The target is the YtkA-like domain-containing protein from Planctomycetes bacterium Poly30.

Target sequence: MLLASGAAWLTGACSDSTDRTQGIRAALRFEPAPHVGTVHCTVALTDASGDLAACTDVELEATMNHAGMVPVFASAHPEGDGVFTSTLEFTMGGDWILFVRGKTDDGRAFETVSDVPGVRHLPKTAAPDSVPAPGPGE

Starting nanobody, numbered sequentially along the chain: EVQLVESGGGLVQAGGSLRLSCAASGSTSGSLIMRWYRQAPGKQRELVASIYSNGSTYYVDSVKGRFTISRDNAENTLYLQMNSLKPEDTAVYYCWDLVYRGGSTEYWGQGTQVTVSS

Folding the sequences together gives this model.
């Protein structure tokens, strides 16, 4: 029964600022599904507790694993409560890397790095998953 | 595997200049982005400047017009020219490399101290 001791323990030890994320995580959604072209991106920023985090000055930077590609920059528009929207131009299908930068509500700079899963060449009439490696069970 | 080693830090008076270097060694093929970050005393590590594989650059507002990032591909060396230095530029400066090989991997240098006295 040590419910209160955890709070006291946090006051001194968590000030290590070498981590550039500052505990912020970014969750990304794309509409329409990611493809070559212009897509709408929704970004939900959460703190280490998993709660939506109010942030300011939020900017996105996206790039691919190909030399010679021009990075894409976009400002994110706040929608309230740590949710932001933006528009991104995907020039190729494949793996993209997205950086989200901004400031926490107490003014500390943060940056996150996300892989952007599932950026595809144009959507196809894809077979539903075939499943073999029932592996994930998800 | 990539190892990054910074050099060129030191003590300088306000208004002065320094040039930081970052030597990359190991397997550096696949580098997509190189950057400088800095961490001031009591603050978080933050982006300063980026250089991309196409040669374009990005700077945070606080250093635009004073700092220049550049890269020498023949020497595998990243540079940061810092002019018109201010006391608020005092920080440990870190070199960073993003390398893609079947996935992206970030590499960090050990940092070099820059101290700007007023």
């Amino acid at each position: 029964m040590l419910l209160a001791s955890g709070a006291a323990w946090l006051t001194g030890a968590c000030s290590d600022s070498t981590d550039r994320t500052q505990g912020i995580r970014a969750a990304l959604r794309f509409e329409p599904a990611p493809h070559v072209g212009t897509v709408h991106c929704t970004v939900a920023l959460t703190d280490a507790s998993g709660d939506l985090a109010a942030c300011t000055d939020v900017e996105l930077e996206a790039t691919m694993n190909h030399a010679g590609m021009v990075p894409v920059f976009a400002s994110a528009h706040p929608e309230g409560d740590g949710v932001f929207t933006s528009t991104l131009e995907f020039t190729m299908g494949g793996d993209w890397i997205l950086f989200v930068r901004g400031k926490t509500d107490d003014g500390r700079a943060f940056e996150t790095v996300s892989d952007v899963p599932g950026v595809r060449h144009l959507p196809k009439t894809a077979a539903p998953d075939s499943v073999p490696a029932p592996g994930p069970g998800e | 595997e990539v190892q990054l080693v910074e050099s060129g830090g030191g003590l300088v008076q306000a208004g002065g200049s320094l040039r930081l270097s970052c030597a990359a060694s190991g397997s550096t093929s696949g580098s997509l982005i190189m950057r400088w970050y800095r961490q001031a005393p009591g603050k978080q590590r933050e982006l300063v400047a980026s250089i991309y594989s196409n040669g374009s650059t990005y700077y945070v507002d606080s250093v635009k017009g004073r700092f220049t990032i550049s890269r020498d591909n023949a020497e595998n060396t990243l540079y940061l020219q810092m002019n018109s230095l201010k006391p608020e530029d005092t920080a440990v400066y870190y070199c960073w490399d993003l390398v893609y090989r079947g996935g992206s991997t970030e590499y960090w240098g050990q940092g070099t101290q820059v101290t700007v006295s007023s």

All structures and outcomes here are computed predictions, not measurements from an assay.

## Trial 1: S104V

S104, in the binder's CDR3, only grazed the target's I97 and D115. For the S104V variant, we'd expect much weaker binding than for the starting design. It could not be placed reliably on the target. Possibly a branched, nonpolar side chain suits the space beside an aspartate less well than a small hydroxyl does.

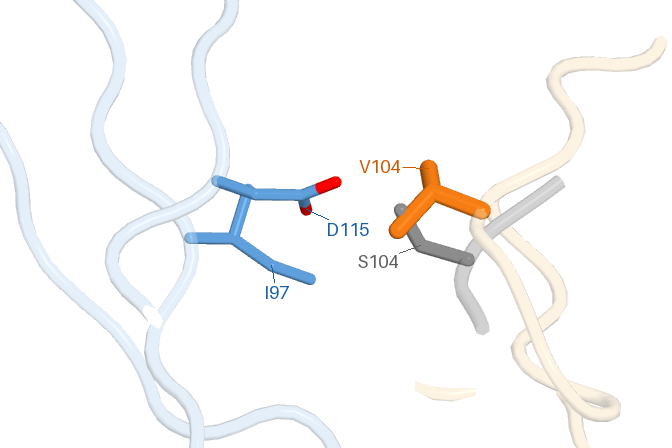
S104V beside target I97 and D115, with the old side chain in gray, the new one in orange and target residues in blue. Dashes in these pictures mark polar contacts in a single prediction; the description keeps to bonds found in a majority of the models.

## Trial 2: N54I/S104L

N54, in CDR2, rested against the target's loop residue G68, while S104 lay at the edge of target I97 and D115. In this binder, N54I/S104L sharply reduced predicted binding. No dependable model of the complex emerged. Both mutations replaced a polar group with a greasy one, and their effects can't be separated, though trial 1 makes position 104 a suspect.

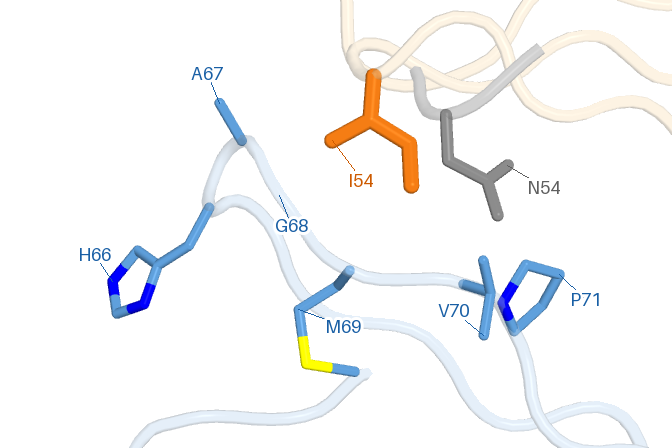
N54I with the target stretch from H66 to P71.

## Trial 3: Y52H

Y52, in CDR2, hydrogen bonded to the target's E61 and leaned against both that residue and P71. One would expect the Y52H variant to bind more weakly than the starting design, still the current lead. Its position on the target was uncertain. Histidine can donate a hydrogen bond, but it may be too short to reach the glutamate while covering the proline.

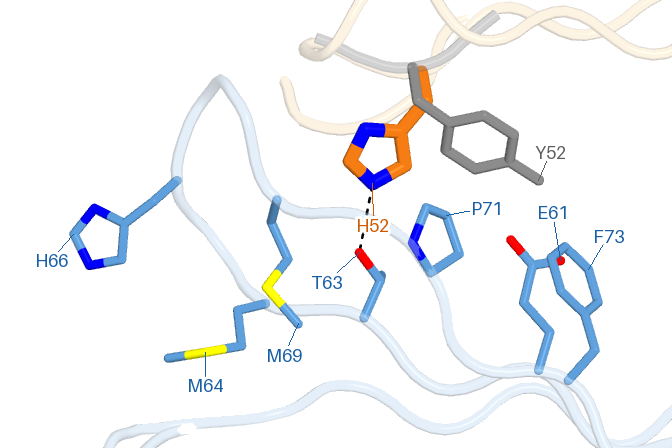
Y52H with target residues including E61, T63 and P71.

## Trial 4: Y100F

Next came Y100F, at a CDR3 tyrosine that lay against the target's N65. It hurt predicted binding badly, leaving no trustworthy binding geometry. Only the hydroxyl was removed, which suggests that the polar tip matters, although the starting contacts showed no hydrogen bond to explain why.

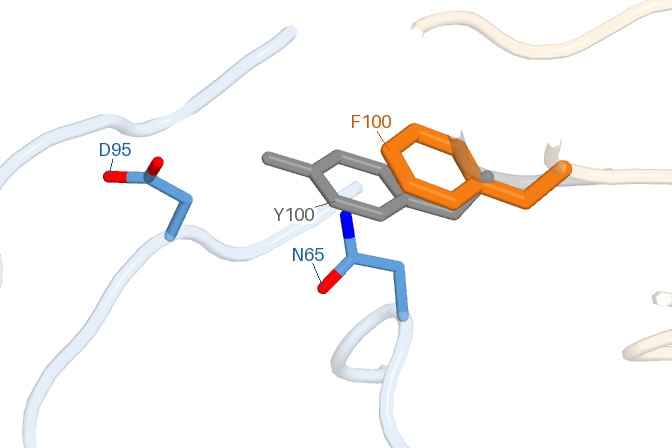
Y100F near target N65 and D95.

## Trial 5: E106Q

E106, in CDR3, formed a salt bridge with the target's R20. Predicted affinity for the E106Q variant stayed about the same, and the current lead was kept. The glutamine merely brushed target S15 and V113, and binder Y37 also lost contact with R20. The salt bridge apparently contributed little, as is common for charge pairs that water can reach.

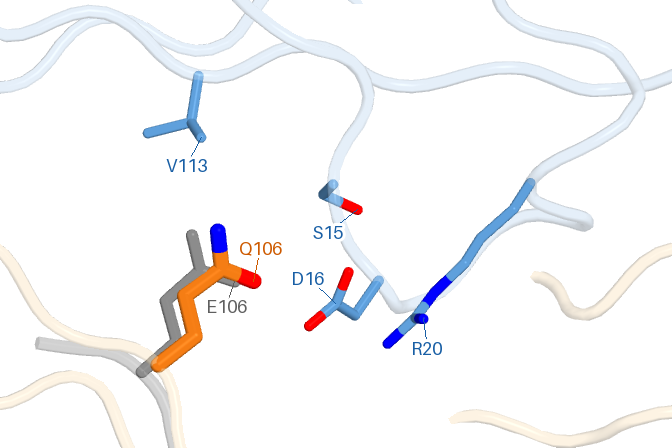
E106Q with target S15, D16, R20 and V113.

## Trial 6: R35I

R35, in CDR1, made salt bridges to the target's E61 and E111 and touched F99, though it also sat near the like-charged R101. With R35I, affinity would probably fall steeply. The variant found no convincing position on the target. Isoleucine might suit the phenylalanine, but it offers the acidic side chains nothing, which likely outweighed any relief from repulsion.

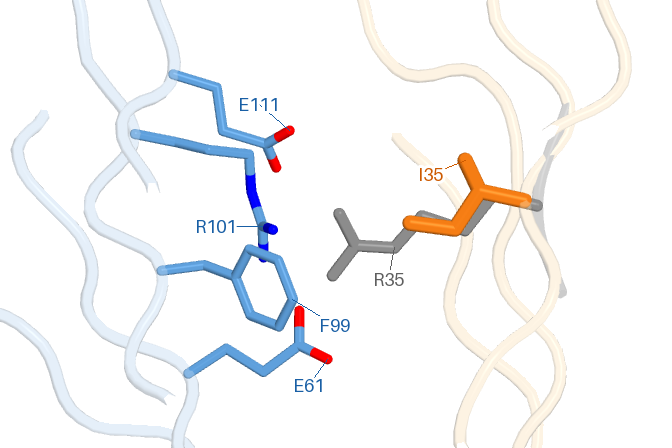
R35I laid onto the earlier design's pose, with target E61, F99, R101 and E111.

## Trial 7: Y52L

This mutation put leucine in place of the CDR2 tyrosine that bonded to target E61 and covered P71. For the Y52L variant, we'd expect far weaker binding than the current lead's. The complex could not be modelled with confidence. Leucine keeps some hydrophobic bulk, but losing both the ring and the hydrogen bond probably cost too much.

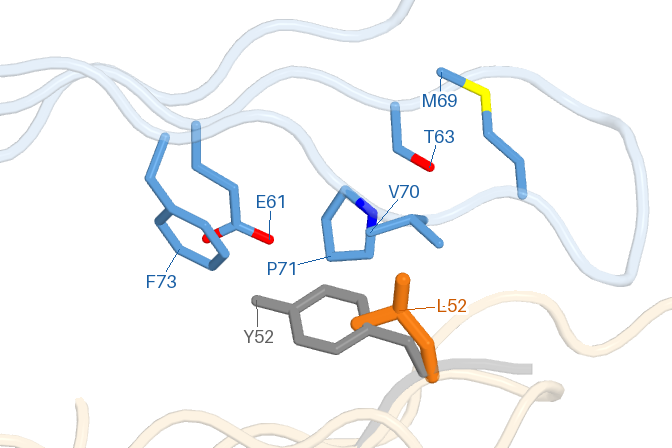
Y52L laid onto the earlier design's pose, with target residues including E61, P71 and F73.

## Trial 8: L32V

L32, in CDR1, sat against the target's loop residues N65 and H66. In this binder, L32V boosted predicted binding, and the variant became the current lead.

The valine touched target N65 and I97, while binder S53 and N54 gained hydrogen bonds to the backbone of target H66 and M69, respectively. Binder R35 lost its contacts with target E61 and F99 and came near R20, and binder Y37 lost its hydrogen bond to target E111. The shorter side chain may have let CDR2 settle against the target loop, enough to offset those losses.

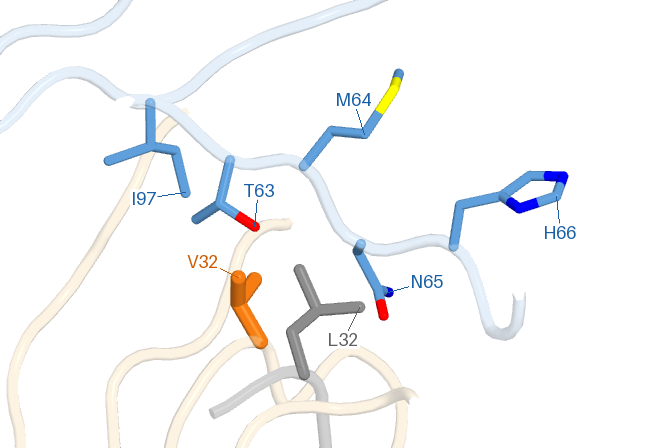
L32V with target T63, M64, N65, H66 and I97.

## Trial 9: N54G

In the current lead, N54 in CDR2 touched the target's M69 and hydrogen bonded to its backbone. One would expect the N54G variant to bind more weakly. Glycine only skimmed target residues H66 to M69, although binder Y52 picked up a contact with target T63. Giving up the backbone bond with nothing comparable in return is the likely cost.

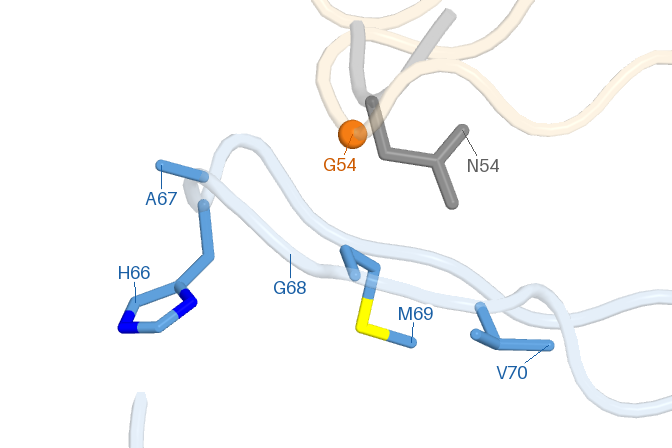
N54G with the target stretch from H66 to V70.

## Trial 10: G30R

Then there was G30R, at a CDR1 glycine in only glancing contact with the target's N65. It hurt predicted binding. The arginine engaged N65 no better, even though binder Y37 regained its bond to target E111 and binder Q44 met target R108. These contacts don't explain the decline, but the loop may need glycine's backbone freedom.

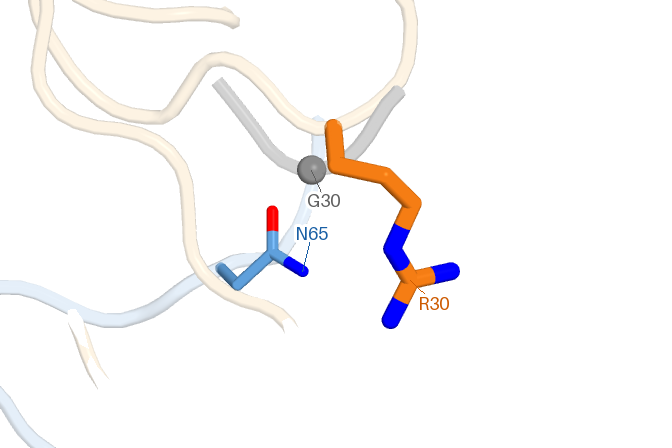
G30R beside target N65.

## Trial 11: Y52Q

Y52 still hydrogen bonded to target E61 and lay against P71 in the current lead. Predicted affinity for the Y52Q variant went far down, and no reliable pose was found. As with histidine, the ability to hydrogen bond was not enough, suggesting that tyrosine's reach and broad, rigid face also matter.

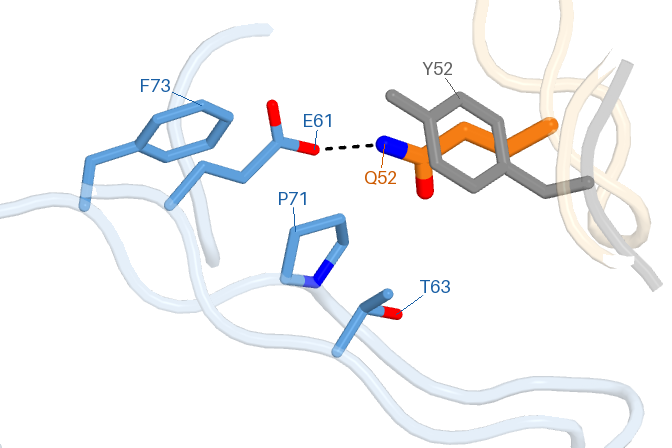
Y52Q with target E61, T63, P71 and F73.

## Trial 12: Y58R

Y58, in CDR2, had touched target F73 in the starting design but had no consistent partner in the current lead. With Y58R, affinity would probably increase, so the mutation was carried forward alongside L32V. The arginine lay against F73. Its long, flexible side chain may reach the ring more easily, and a positive charge can interact favorably with an aromatic face.

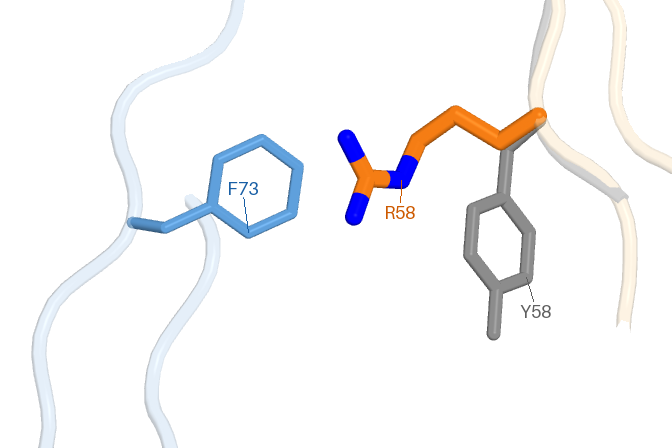
Y58R beside target F73, with the old binder laid onto the new pose.

## Trial 13: Y52D/S104Y

Y52 retained its contacts with target E61 and P71, and S104 now hydrogen bonded to target D115 through both side chain and backbone. For the Y52D/S104Y variant, we'd expect much weaker binding than the current lead's. Its placement was unresolved. Either mutation could be responsible: aspartate would put a negative charge near E61, and tyrosine might crowd the site where serine met D115.

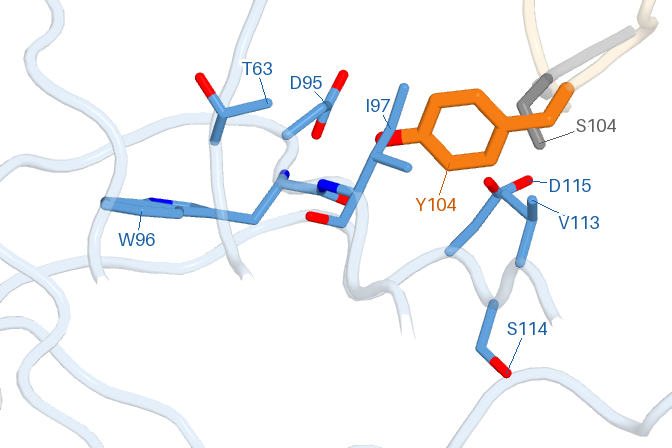
S104Y laid onto the earlier design's pose, with target residues including D95, I97 and D115.

## Trial 14: N54G/S56Y

Both positions are in CDR2, where N54 bonded to the backbone of target M69 and S56 hardly reached target P71. In this binder, N54G/S56Y boosted predicted binding, and both mutations joined the current lead.

The new tyrosine covered target P71 and F73, while the glycine stayed in light contact with the target loop. Binder S53 switched its hydrogen bond from the backbone of target H66 to N65. Since N54G alone was unfavorable in an earlier lead, the added aromatic packing is the likelier source of the gain. However, S56Y was never tried alone, and glycine may have helped the loop accommodate it.

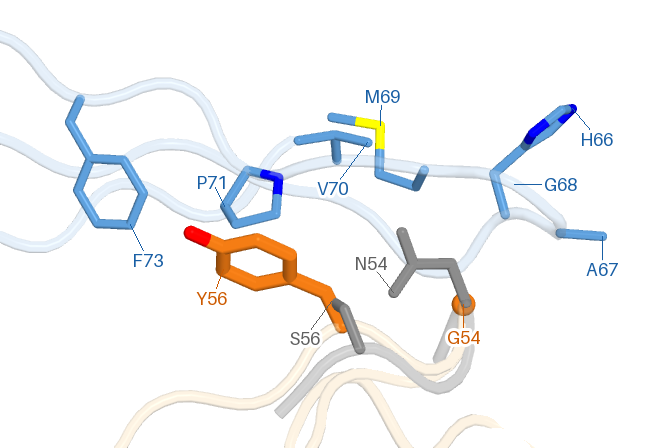
N54G/S56Y with the target stretch from H66 to P71, plus F73.

## Trial 15: L98F

L98, in CDR3, nestled against the target's strand residues I97 and F99. One would expect the L98F variant to bind much more weakly than the current lead.

Phenylalanine kept those contacts and added target V113, and binder R58 gained a salt bridge to target E59. But binder V32 came away from target M64, S53 lost its bond to target N65, and S104 lost its backbone bond to target D115. The larger ring probably pushed neighboring parts of the interface out of register.

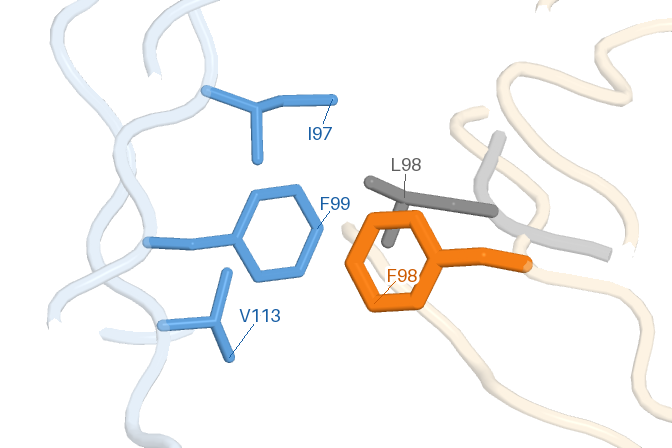
L98F with target I97, F99 and V113.

## Trial 16: R35H

Next was R35H, at the CDR1 arginine that now paired with target E111 while sitting near target R20 and R101. It hurt predicted binding severely. Histidine scarcely reached E111, and a new contact between binder L98 and target V113 did not compensate. Together with R35I, this suggests that a long, positively charged side chain is valuable here despite the nearby arginines.

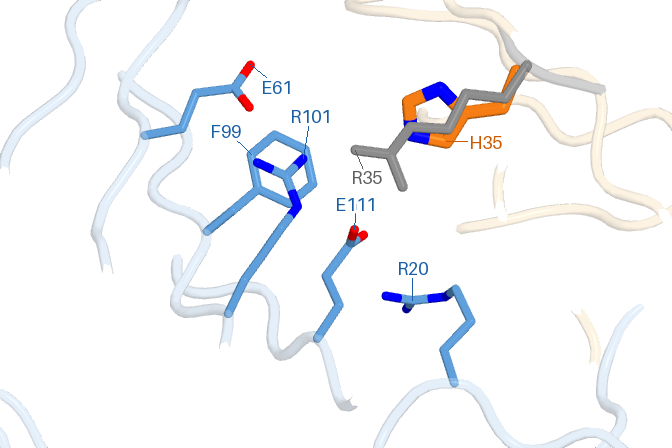
R35H with target R20, E61, F99, R101 and E111.

## Trial 17: Y100L/E106P

In CDR3, Y100 now lay across target D95, I97 and D115, and E106 paired with target R20. Predicted affinity for the Y100L/E106P variant went sharply down.

Leucine touched only I97, and proline had no lasting target contact. New contacts from binder S29 and S53 to the target's N65–H66 loop did not make up the difference. The earlier Y100F and E106Q results point toward the lost tyrosine, but proline could also have distorted CDR3, so the cause remains open.

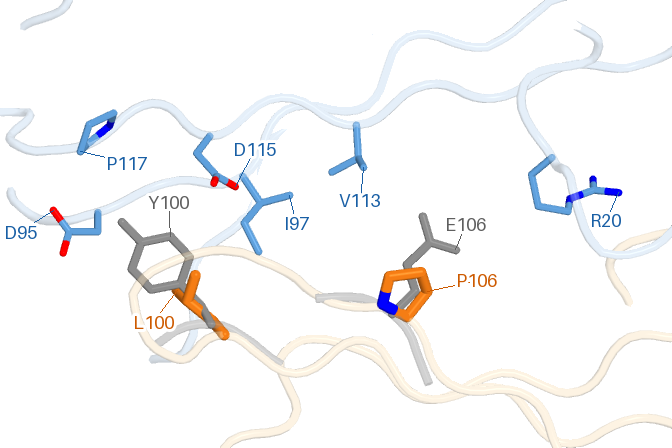
Y100L/E106P with target residues including R20, D95, I97 and D115.

## Trial 18: Y52L

This mutation was tried again on the current lead, where Y52 hydrogen bonded to target E61 and also contacted T63 and P71. With Y52L, affinity would probably decrease. Leucine held on to P71 but lost E61 and T63. The penalty was milder than in trial 7, perhaps because binder Y56 and R58 now supported the same patch.

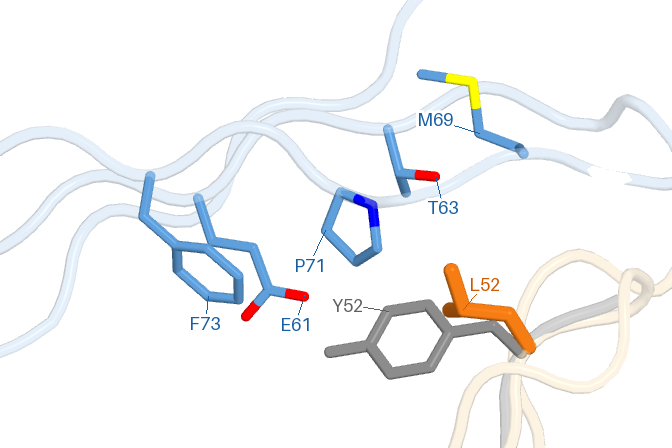
Y52L with target E61, T63, M69, P71 and F73.

## The resulting design

The best design was the one from trial 14, carrying L32V/N54G/S56Y/Y58R. Its interface was modelled with confidence, and its predicted binding was far stronger than the starting design's.

Final sequence: EVQLVESGGGLVQAGGSLRLSCAASGSTSGSVIMRWYRQAPGKQRELVASIYSGGYTRYVDSVKGRFTISRDNAENTLYLQMNSLKPEDTAVYYCWDLVYRGGSTEYWGQGTQVTVSS

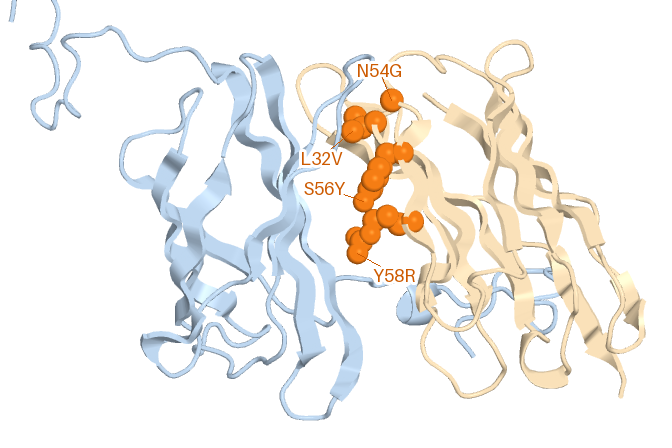
The final complex, with the target in pale blue, the binder in pale orange and side chains that differ from the start as orange spheres.

## What this target wants

The predictions favor a CDR2 that covers the target's E61, P71 and F73. Binder Y52 supplied both a ring and a hydrogen bond, and every replacement fared worse. Y56, introduced together with G54, extended the aromatic coverage, while R58 lay against F73 and, in the final model, formed a salt bridge with E61.

In CDR1, they favor compact valine at 32, next to target M64, and arginine at 35 to reach target E111. In CDR3, they favor leucine at 98 against target I97 and F99, tyrosine at 100 beside the target's aspartates, and small, polar serine at 104 for target D115. The charge on binder E106 appeared dispensable in the starting design.

The predictions argue against extra bulk at binder positions 30 and 98, larger or greasier residues at 104, shorter side chains at 35, and removing the hydroxyl at 100. They also argue against dropping N54's hydrogen bond without adding a contact nearby.